Researcher: The target is a SnoaL-like domain-containing protein from Pseudomonadota: MKELTRKMVDAVGDAFNANDIDEVMQYFAPNAIFDHAVGTEEHGVRFQGADVIRGVFSGLFEKVDNVHWETLACGIVANKAYCEYRRTAKHKDGTTEEYLSVDILTFKDGMIVHKDTYYKQRNA

The starting antibody Fv, with heavy (HC) and light (LC) chains each numbered sequentially, is: VH: QVQLQESGPGLVKPSETLSLTCTVSGFPVEKYFMHWVRQAPGKGLEWLGVIKGEFLEHYNTPFTSRLTISVDTSKNQFSLKLSSVTAADTAVYYCARMRLYVLDHWGQGTLVTVSS VL: EIVLTQSPDFQSVTPKEKVTITCRASQSVSSYLHWYQQKPDQSPKLLIKHATELESGIPSRFSGSGSGTDFTLTINSLEAEDAATYYCQQSLERSLTFGQGTKLEIK

Predicted starting complex, target first:
């Protein structure tokens, strides 16, 4: 397998920005983990397995008119990508949100095995 | 409508390079994991390798020294080259698309005979 | 490498009988095991995905069961058109593997 490249990381971002659940899910390993930024555990709420992860992101895409992650910076160290985003969303109920976030994506054999998300919580 | 079609010479001489192309339609070739699988006459299915865009290829271990899979996004095609062929490489060659972890669409297959 | 071993290699069957074909994996593949049917001179055709999910357009007499290392394809009330070779395939790993195949022929 070739080394993790910026092009591959960008292709993942493009899939998410297309809000295309089928394209997104082809990048996740069957046994991947998604750690949400909030939750009672030190890693947040942990979603285990591609079928669970699919439910989470398809639910997001169904709630919004559009959600977008604008890449602000991206660094690659070995098999990990550290990606800083400005995330914006327009929900179907008319509300909007925008915040800064970081994803740490761990790759194995060209697939995401761990997506670890952090974001600036804008308190309400 | 998803379609895959293999093409290439049906006869290849021993020691030469077998070269095949899969032309796809109904989807962009670079957005899916695309596979080559072969089947020797009267035998089972043998996975050869996979490509995803221009940044990932992975080959079955016995073929790592002889096999190259490549993609041409402008023609919506991906290709197979197998060097130094012998009679043991005589097989029907299939291209296939992977979606949601399954090979959901297959080409019709093309027979390649390795013979003098 | 994950090795898939099917049983039996060959079975001569009578129409309307129940047929079972097994697939054993050398290590757990969770539910990432799939079944294909291949009729003579045709490409493989997806029957069962993710161990138990019947593919659209496939007759309900086909079913799949199992998880982990032991999987079964069942044909309830075999039809003459079901004479074919059946393959299991795992997709837990990037390197895909197929079982050796099970050929069903009509008596």
């Amino acid at each position: 397998m070739k080394e993790l490249t910026r092009k591959m990381v960008d292709a993942v971002g493009d899939a998410f920005n297309a809000n295309d659940i089928d394209e997104v899910m082809q990048y996740f390993a069957p046994n991947a983990i998604f750690d949400h930024a909030v939750g009672t555990e030190e890693h947040g709420v942990r979603f285990q397995g591609a079928d669970v992860i699919r439910g989470v992101f398809s639910g997001l895409f169904e709630k919004v008119d559009n959600v977008h992650w604008e890449t602000l910076a991206c660094g690659i160290v070995a098999n990990k990508a550290y990606c800083e985003y400005r995330r914006t969303a327009k929900h179907k109920d008319g509300t909007t949100e925008e915040y800064l976030s970081v994803d740490i994506l761990t790759f194995k054999d060209g697939m995401i095995v761990h997506k670890d998300t952090y974001y600036k919580q804008r308190n309400a | 409508q998803v379609q895959l079609q293999e093409s290439g010479p049906g006869l290849v001489k021993p020691s030469e390079t077998l070269s095949l192309t899969c032309t796809v339609s109904g989807f962009p070739v670079e957005k899916y994991f695309m596979h080559w699988v072969r089947q020797a006459p009267g035998k089972g299915l043998e996975w050869l390798g996979v490509i995803k865009g221009e940044f990932l290829e992975h080959y079955n271990t016995p073929f790592t020294s002889r096999l190259t899979i490549s993609v041409d996004t402008s023609k919506n095609q991906f290709s197979l080259k197998l060097s130094s062929v012998t009679a043991a490489d005589t097989a029907v060659y299939y291209c296939a698309r992977m979606r949601l972890y399954v090979l959901d669409h297959w080409g019709q297959g093309t027979l390649v005979t390795v013979s003098s | 490498e994950i090795v898939l071993t099917q049983s039996p290699d060959f079975q001569s069957v009578t129409p309307k009988e129940k047929v079972t074909i097994t697939c054993r994996a050398s290590q757990s593949v969770s539910s990432y095991l799939h079944w294909y049917q291949q009729k003579p001179d045709q490409s493989p055709k997806l029957l069962i995905k993710h161990a138990t999910e019947l593919e659209s357009g496939i007759p309900s007499r086909f079913s799949g069961s199992g998880s982990g290392t032991d999987f079964t394809l069942t044909i309830n009330s075999l039809e003459a058109e079901d004479a074919a070779t059946y393959y299991c395939q795992q997709s837990l790993e990037r390197s895909l593997t197929f079982g050796q195949g099970t050929k069903l022929e009509i008596k």

Modeller: All structures and binding effects here are computed predictions, with no laboratory measurement behind them.

Researcher: What would you expect HC Leu100→Val/LC Tyr32→Leu to do to binding?

Modeller: Probably weaken it. HC Leu100 only grazes target Asp22 and Arg54, while LC Tyr32 rests against target Pro30. Losing that ring may matter, but the variant has no reliable pose to confirm it.

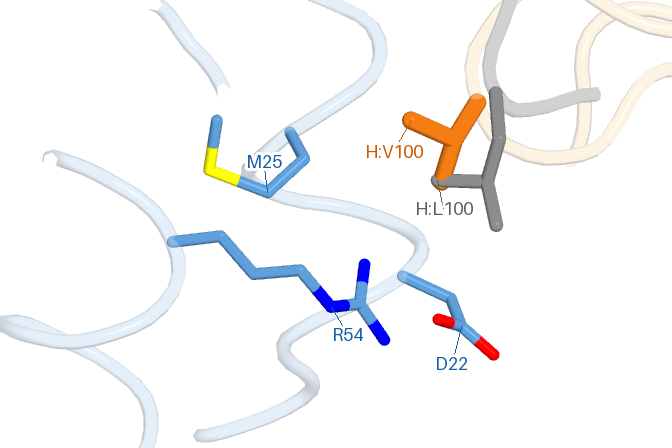
HC Leu100→Val, with the old side chain gray, the new one orange, and target Asp22, Met25 and Arg54 blue. Throughout, dashed lines are the polar contacts of just the one model drawn; the text goes by what most predictions agree on, which may be fewer bonds.

Researcher: Is HC Tyr101→Ile/LC Arg94→His worse than the incumbent, our best design so far?

Modeller: Yes, far worse in the prediction. HC Tyr101 hydrogen-bonds to the target backbone at Met25 and Phe28, as LC Arg94 does at Asp109. Isoleucine has no hydroxyl and histidine has less reach, though their placement is uncertain.

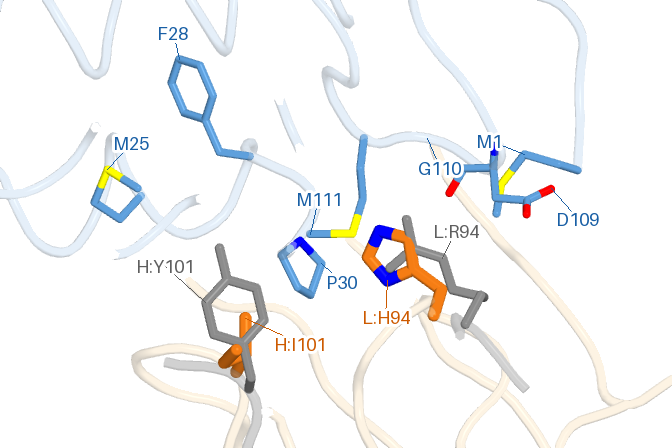
HC Tyr101→Ile/LC Arg94→His with target Met25, Phe28, Pro30 and Asp109.

Researcher: Would HC Phe55→Glu/HC Tyr101→Val be a step backward?

Modeller: Yes, predicted binding worsens greatly, and no dependable pose emerges. HC Phe55 lies against target Lys7, Met8 and Ala11, a largely nonpolar contact that may suit glutamate poorly. Valine also cannot make the tyrosine's hydrogen bonds, so either edit could be responsible.

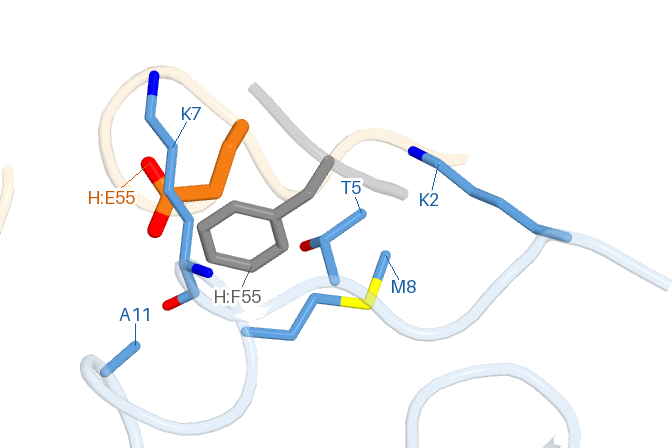
HC Phe55→Glu with target Lys7, Met8 and Ala11.

Researcher: What should HC Lys52→His/LC Arg94→His do to binding, if anything?

Modeller: It is expected to weaken it. HC Lys52 hydrogen-bonds to target Tyr27, and LC Arg94 reaches target Asp109 and Met111. Histidines may be too short for those contacts, but the modelled complex is too uncertain to tell.

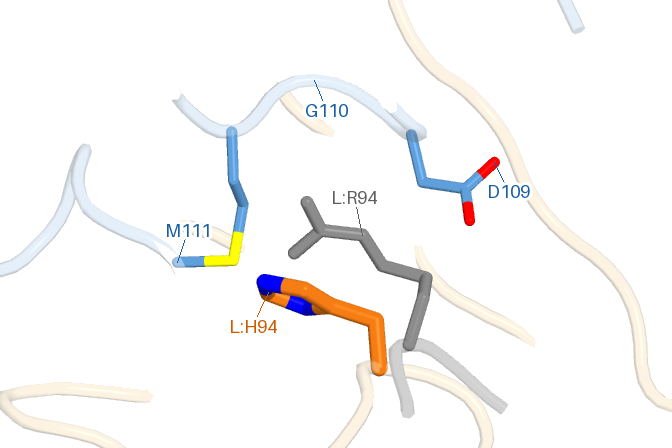
LC Arg94→His with target Asp109, Gly110 and Met111.

Researcher: Is LC Leu92→Tyr worse at binding than the incumbent?

Modeller: No, it is predicted to be far better, and becomes the incumbent. Leucine hardly reaches target Pro30, whereas tyrosine settles against both Pro30 and Asn31. The broad ring probably covers this loop better, and aromatic faces pair well with proline.

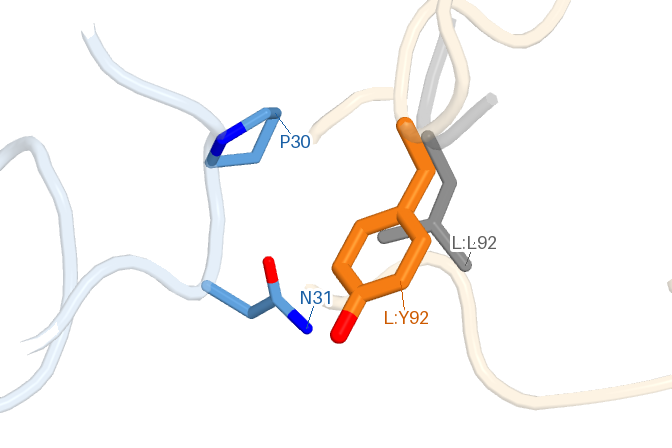
LC Leu92→Tyr with target Pro30 and Asn31.

Researcher: Would HC Leu56→Gly/HC Arg99→Tyr set the binder back?

Modeller: No, it is a predicted step forward, and both edits are kept. HC Tyr99 replaces a salt bridge to target Asp22 with a hydrogen bond and packing. Glycine gives up leucine's contacts with target Met8 and Gly110, while neighbouring HC Phe55 gains target Val12 and Phe107. That closer fit may outweigh the losses, which include HC Glu57's salt bridge to target Lys2, but neither edit can take sole credit.

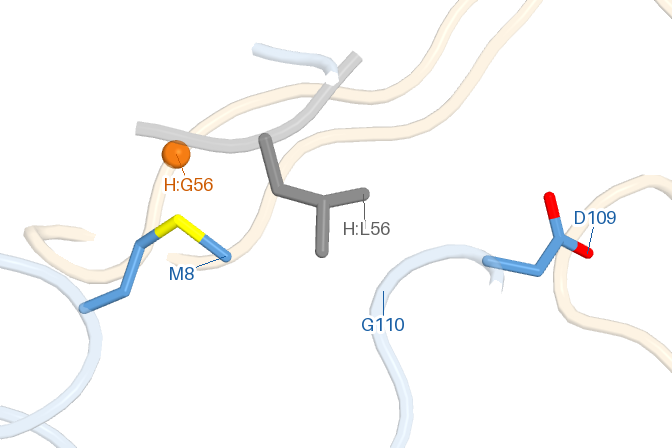
HC Leu56→Gly with target Met8, Asp109 and Gly110.

Researcher: How would you expect LC Arg94→Leu to affect binding?

Modeller: It probably weakens it. In this incumbent, arginine hydrogen-bonds to the target backbone at Gln26 and Gly110 and leans on Asp109 and Met111. Leucine keeps only the Asp109 contact, and apparently nothing here makes up the difference.

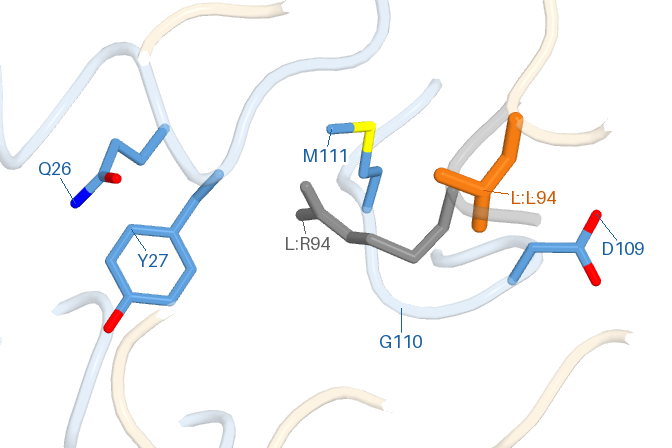
LC Arg94→Leu with target Gln26, Asp109, Gly110 and Met111.

Researcher: Is the HC Lys52→Arg design a worse binder than the incumbent?

Modeller: No, they are comparable as modelled, so the incumbent stays. Lysine's salt bridge to target Glu23 and hydrogen bond to Tyr27 give way to a bond to the Gln26 backbone, with Tyr27 packing retained. The pose shifts, and gains seem to balance losses.

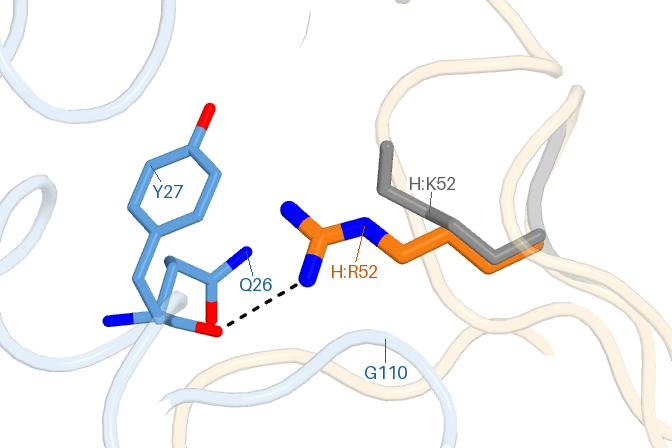
HC Lys52→Arg with target Gln26 and Tyr27, the old binder overlaid on the new pose.

Researcher: Would HC Lys52→Trp/LC Ser95→Tyr be a step backward?

Modeller: Yes, computed binding worsens. In a shifted pose, tryptophan meets target Asp109 and Gly110 instead of Glu23 and Tyr27, perhaps a poor exchange for lysine's polar bonds. LC Ser95 only brushes target Asp109, and its replacement finds no lasting contact.

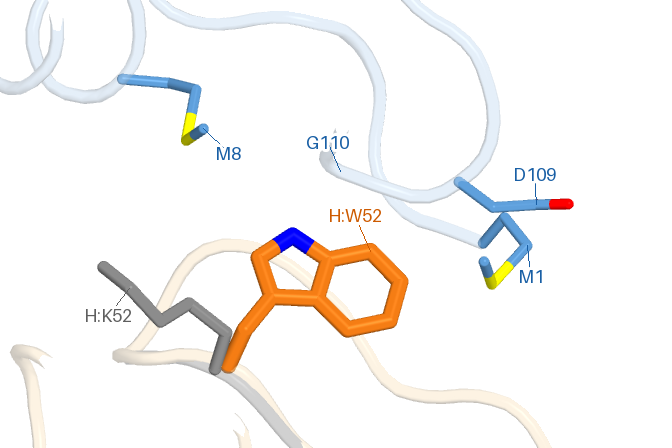
HC Lys52→Trp with target Asp109 and Gly110, the old binder overlaid on the new pose.

Researcher: What do you expect from HC Tyr99→Asp/LC Arg94→Thr?

Modeller: Weaker predicted binding. HC Asp99 hydrogen-bonds to target Gln26 rather than Asp22, whose like charge may repel it. Threonine still touches target Asp109 but loses arginine's bonds to the backbone. Either loss could contribute.

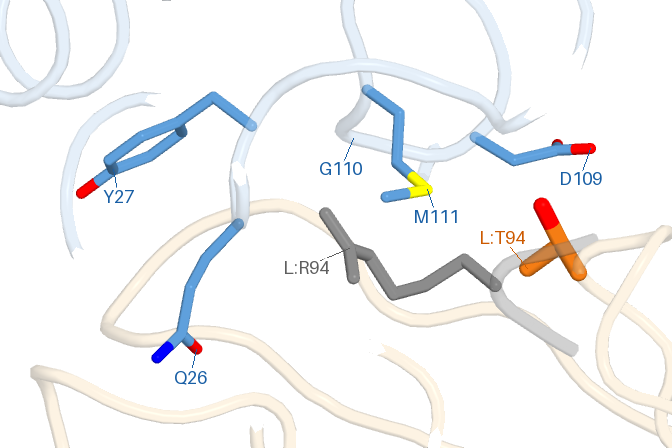
LC Arg94→Thr with target Gln26, Asp109 and Gly110.

Researcher: Does HC Phe55→Tyr/LC Tyr32→Met bind worse than the incumbent?

Modeller: No, the predictions are comparable, and neither edit is kept. HC Tyr55 retains target Met8, Ala11 and Tyr27, trading Val12 and Phe107 for Met1 and a hydrogen bond to the Gly110 backbone. LC Met32 still covers target Pro30. Both replacements appear to preserve enough packing.

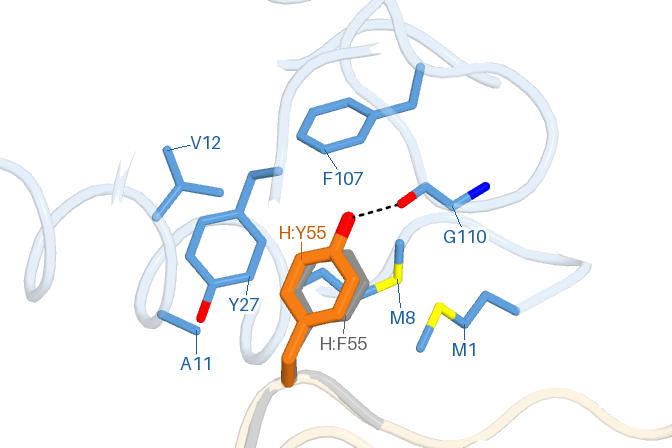
HC Phe55→Tyr with target Met8, Tyr27, Phe107 and Gly110.

Researcher: Would the binder lose ground with HC Lys31→Asp/HC Phe55→Asn?

Modeller: Yes, a great deal by prediction. HC Lys31 forms a salt bridge with target Glu23 and a backbone hydrogen bond to Gln26; aspartate merely skims Gln26. As the pose shifts, HC Asn55 touches only target Thr5, leaving the hydrophobic patch around Met8. Charge reversal and ring loss may both hurt.

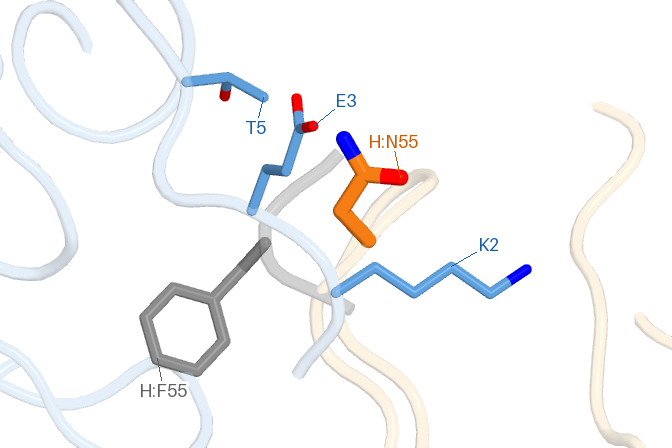
HC Phe55→Asn with target Lys2, Glu3 and Thr5, the old binder overlaid on the new pose.

Researcher: What would HC Lys31→Asn/LC Glu93→Met do to binding strength?

Modeller: It is expected to weaken it sharply. Asparagine loses lysine's bonds to target Glu23 and Gln26, and HC Lys52's salt bridge to Glu23 also goes. Methionine removes a negative charge near target Asp109 but makes no steady contact, so any relief seems insufficient.

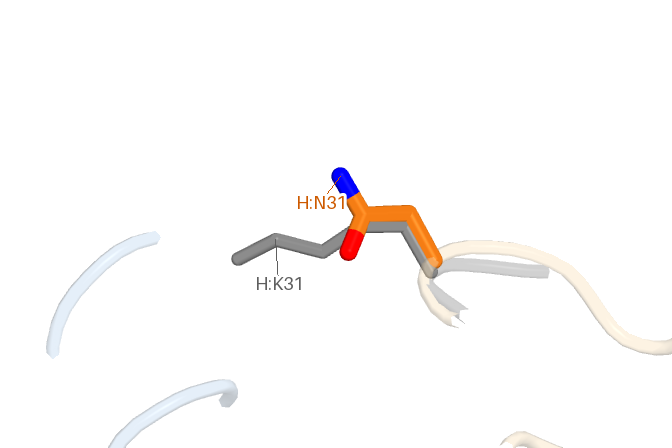
HC Lys31→Asn, the old binder overlaid on the new pose, with no target residue near enough to draw.

Researcher: Is HC Glu54→Asp/HC Phe55→Thr worse than the incumbent?

Modeller: Yes, it is modelled as worse. The shorter aspartate touches target Lys7 without glutamate's salt bridge. Threonine retains only target Met8 from the broad patch that phenylalanine covers. Both replacements may simply lack reach.

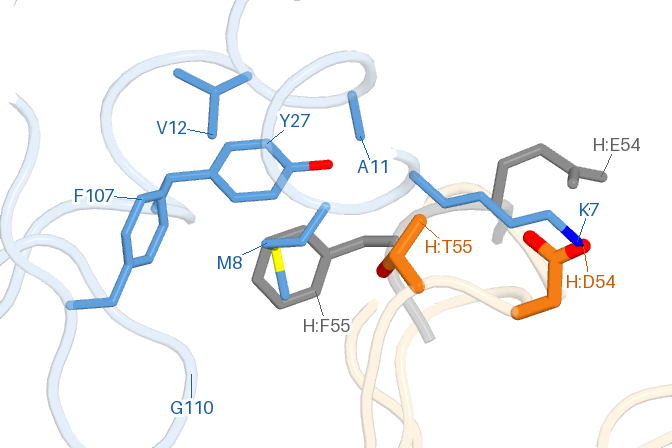
HC Glu54→Asp/HC Phe55→Thr with target Lys7, Met8, Val12 and Phe107.

Researcher: Would HC Lys52→Arg/LC Arg94→Ile be a step backward?

Modeller: No, it is a predicted step forward and becomes the incumbent. HC Arg52 gives up target Glu23 and bonds to the Gln26 backbone. LC Ile94 loses arginine's hydrogen bonds but nestles against target Met1 and Asp109, while HC Phe55 gains a backbone-to-backbone bond with target Lys2. Since HC Lys52→Arg alone is about neutral, the gain presumably comes from isoleucine or from the pairing.

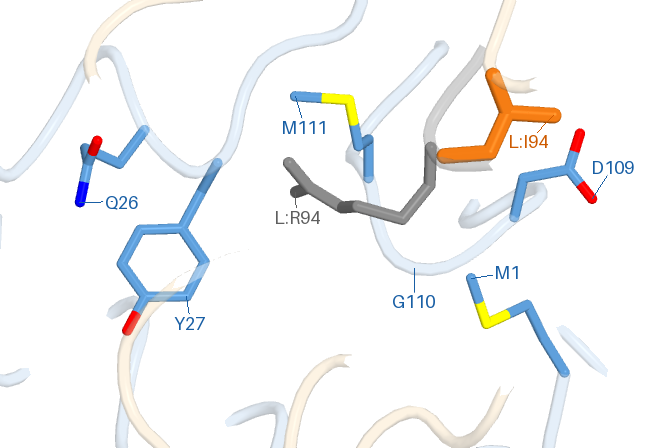
LC Arg94→Ile with target Met1, Gln26, Asp109 and Gly110.

Researcher: What effect would you expect from HC Tyr99→Ser/LC Ile94→Tyr?

Modeller: Much weaker computed binding. HC Tyr99 now rests on target Gln26, which serine scarcely reaches. LC Tyr94 keeps target Asp109 but exchanges Met1 for Met111. The backbone bonds from HC Phe55 to target Lys2 and from HC Leu100 to target Gln26 also disappear, suggesting wider loosening.

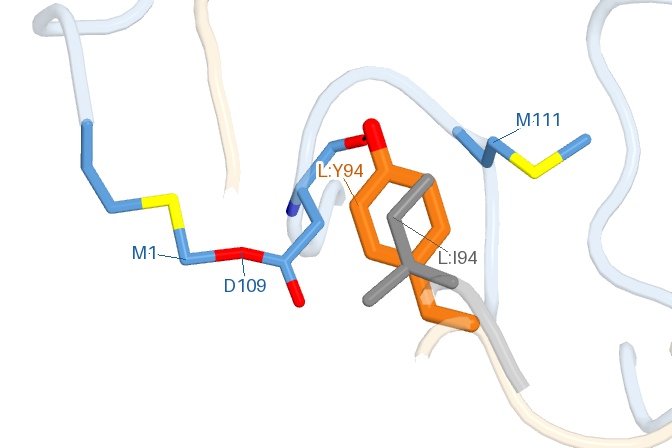
LC Ile94→Tyr with target Met1, Asp109 and Met111.

Researcher: Is HC Gly56→Ser worse at binding than the incumbent?

Modeller: No, they are predicted to be comparable, so glycine stays. Glycine grazes target Met1 and Lys2; serine grazes Lys2, Asp109 and Gly110. Neighbouring HC Phe55 loses several contacts and gains target Lys7, and the contacts do not explain why that costs so little.

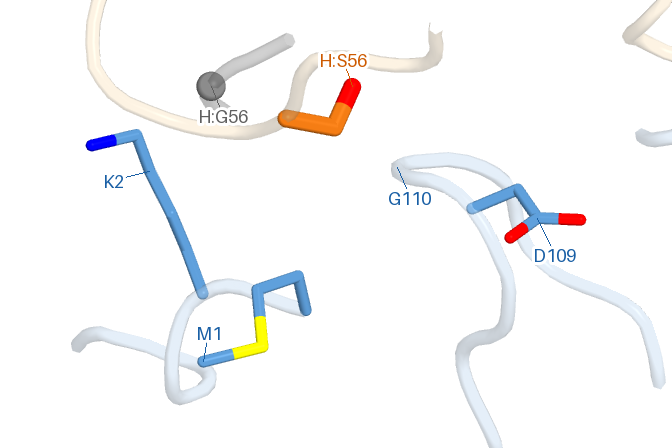
HC Gly56→Ser with target Met1, Lys2, Asp109 and Gly110.

Researcher: Which design ranks best overall?

Modeller: The one carrying HC Lys52→Arg/HC Leu56→Gly/HC Arg99→Tyr/LC Leu92→Tyr/LC Arg94→Ile. It has a confidently modelled interface and is predicted to bind far better than the start: VH: QVQLQESGPGLVKPSETLSLTCTVSGFPVEKYFMHWVRQAPGKGLEWLGVIRGEFGEHYNTPFTSRLTISVDTSKNQFSLKLSSVTAADTAVYYCARMYLYVLDHWGQGTLVTVSS VL: EIVLTQSPDFQSVTPKEKVTITCRASQSVSSYLHWYQQKPDQSPKLLIKHATELESGIPSRFSGSGSGTDFTLTINSLEAEDAATYYCQQSYEISLTFGQGTKLEIK

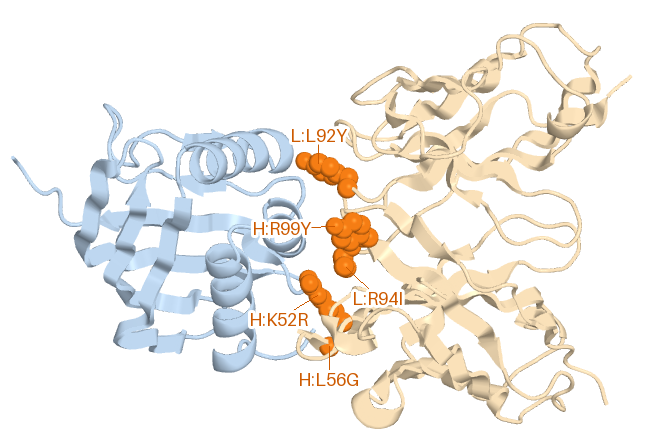
The final complex, with the target pale blue, the binder pale orange and side chains that differ from the start as orange spheres.

Researcher: What does this target want from a binder?

Modeller: The predictions favor aromatic packing supported by hydrogen bonds to the target backbone. The clearest case is LC Tyr92 against target Pro30 and Asn31. Paired edits also point to phenylalanine or tyrosine at HC 55 over target Met8 and Tyr27, HC Tyr99 against target Gln26, and HC Tyr101 bonding to the target backbone at Met25 and Phe28.

Around these, they favor a long positive side chain at HC 52, glutamate at HC 54 facing target Lys7, and a small residue at HC 56. LC 94 depends on context: isoleucine does well alongside HC Arg52, whereas leucine alongside HC Lys52 falls short of arginine.

Designs that shrink the HC rings, put histidine or tryptophan at HC 52, or replace HC Lys31 while it pairs with target Glu23 all have weaker predicted binding. Those edits are best avoided, though each comes with a second edit that may share the blame.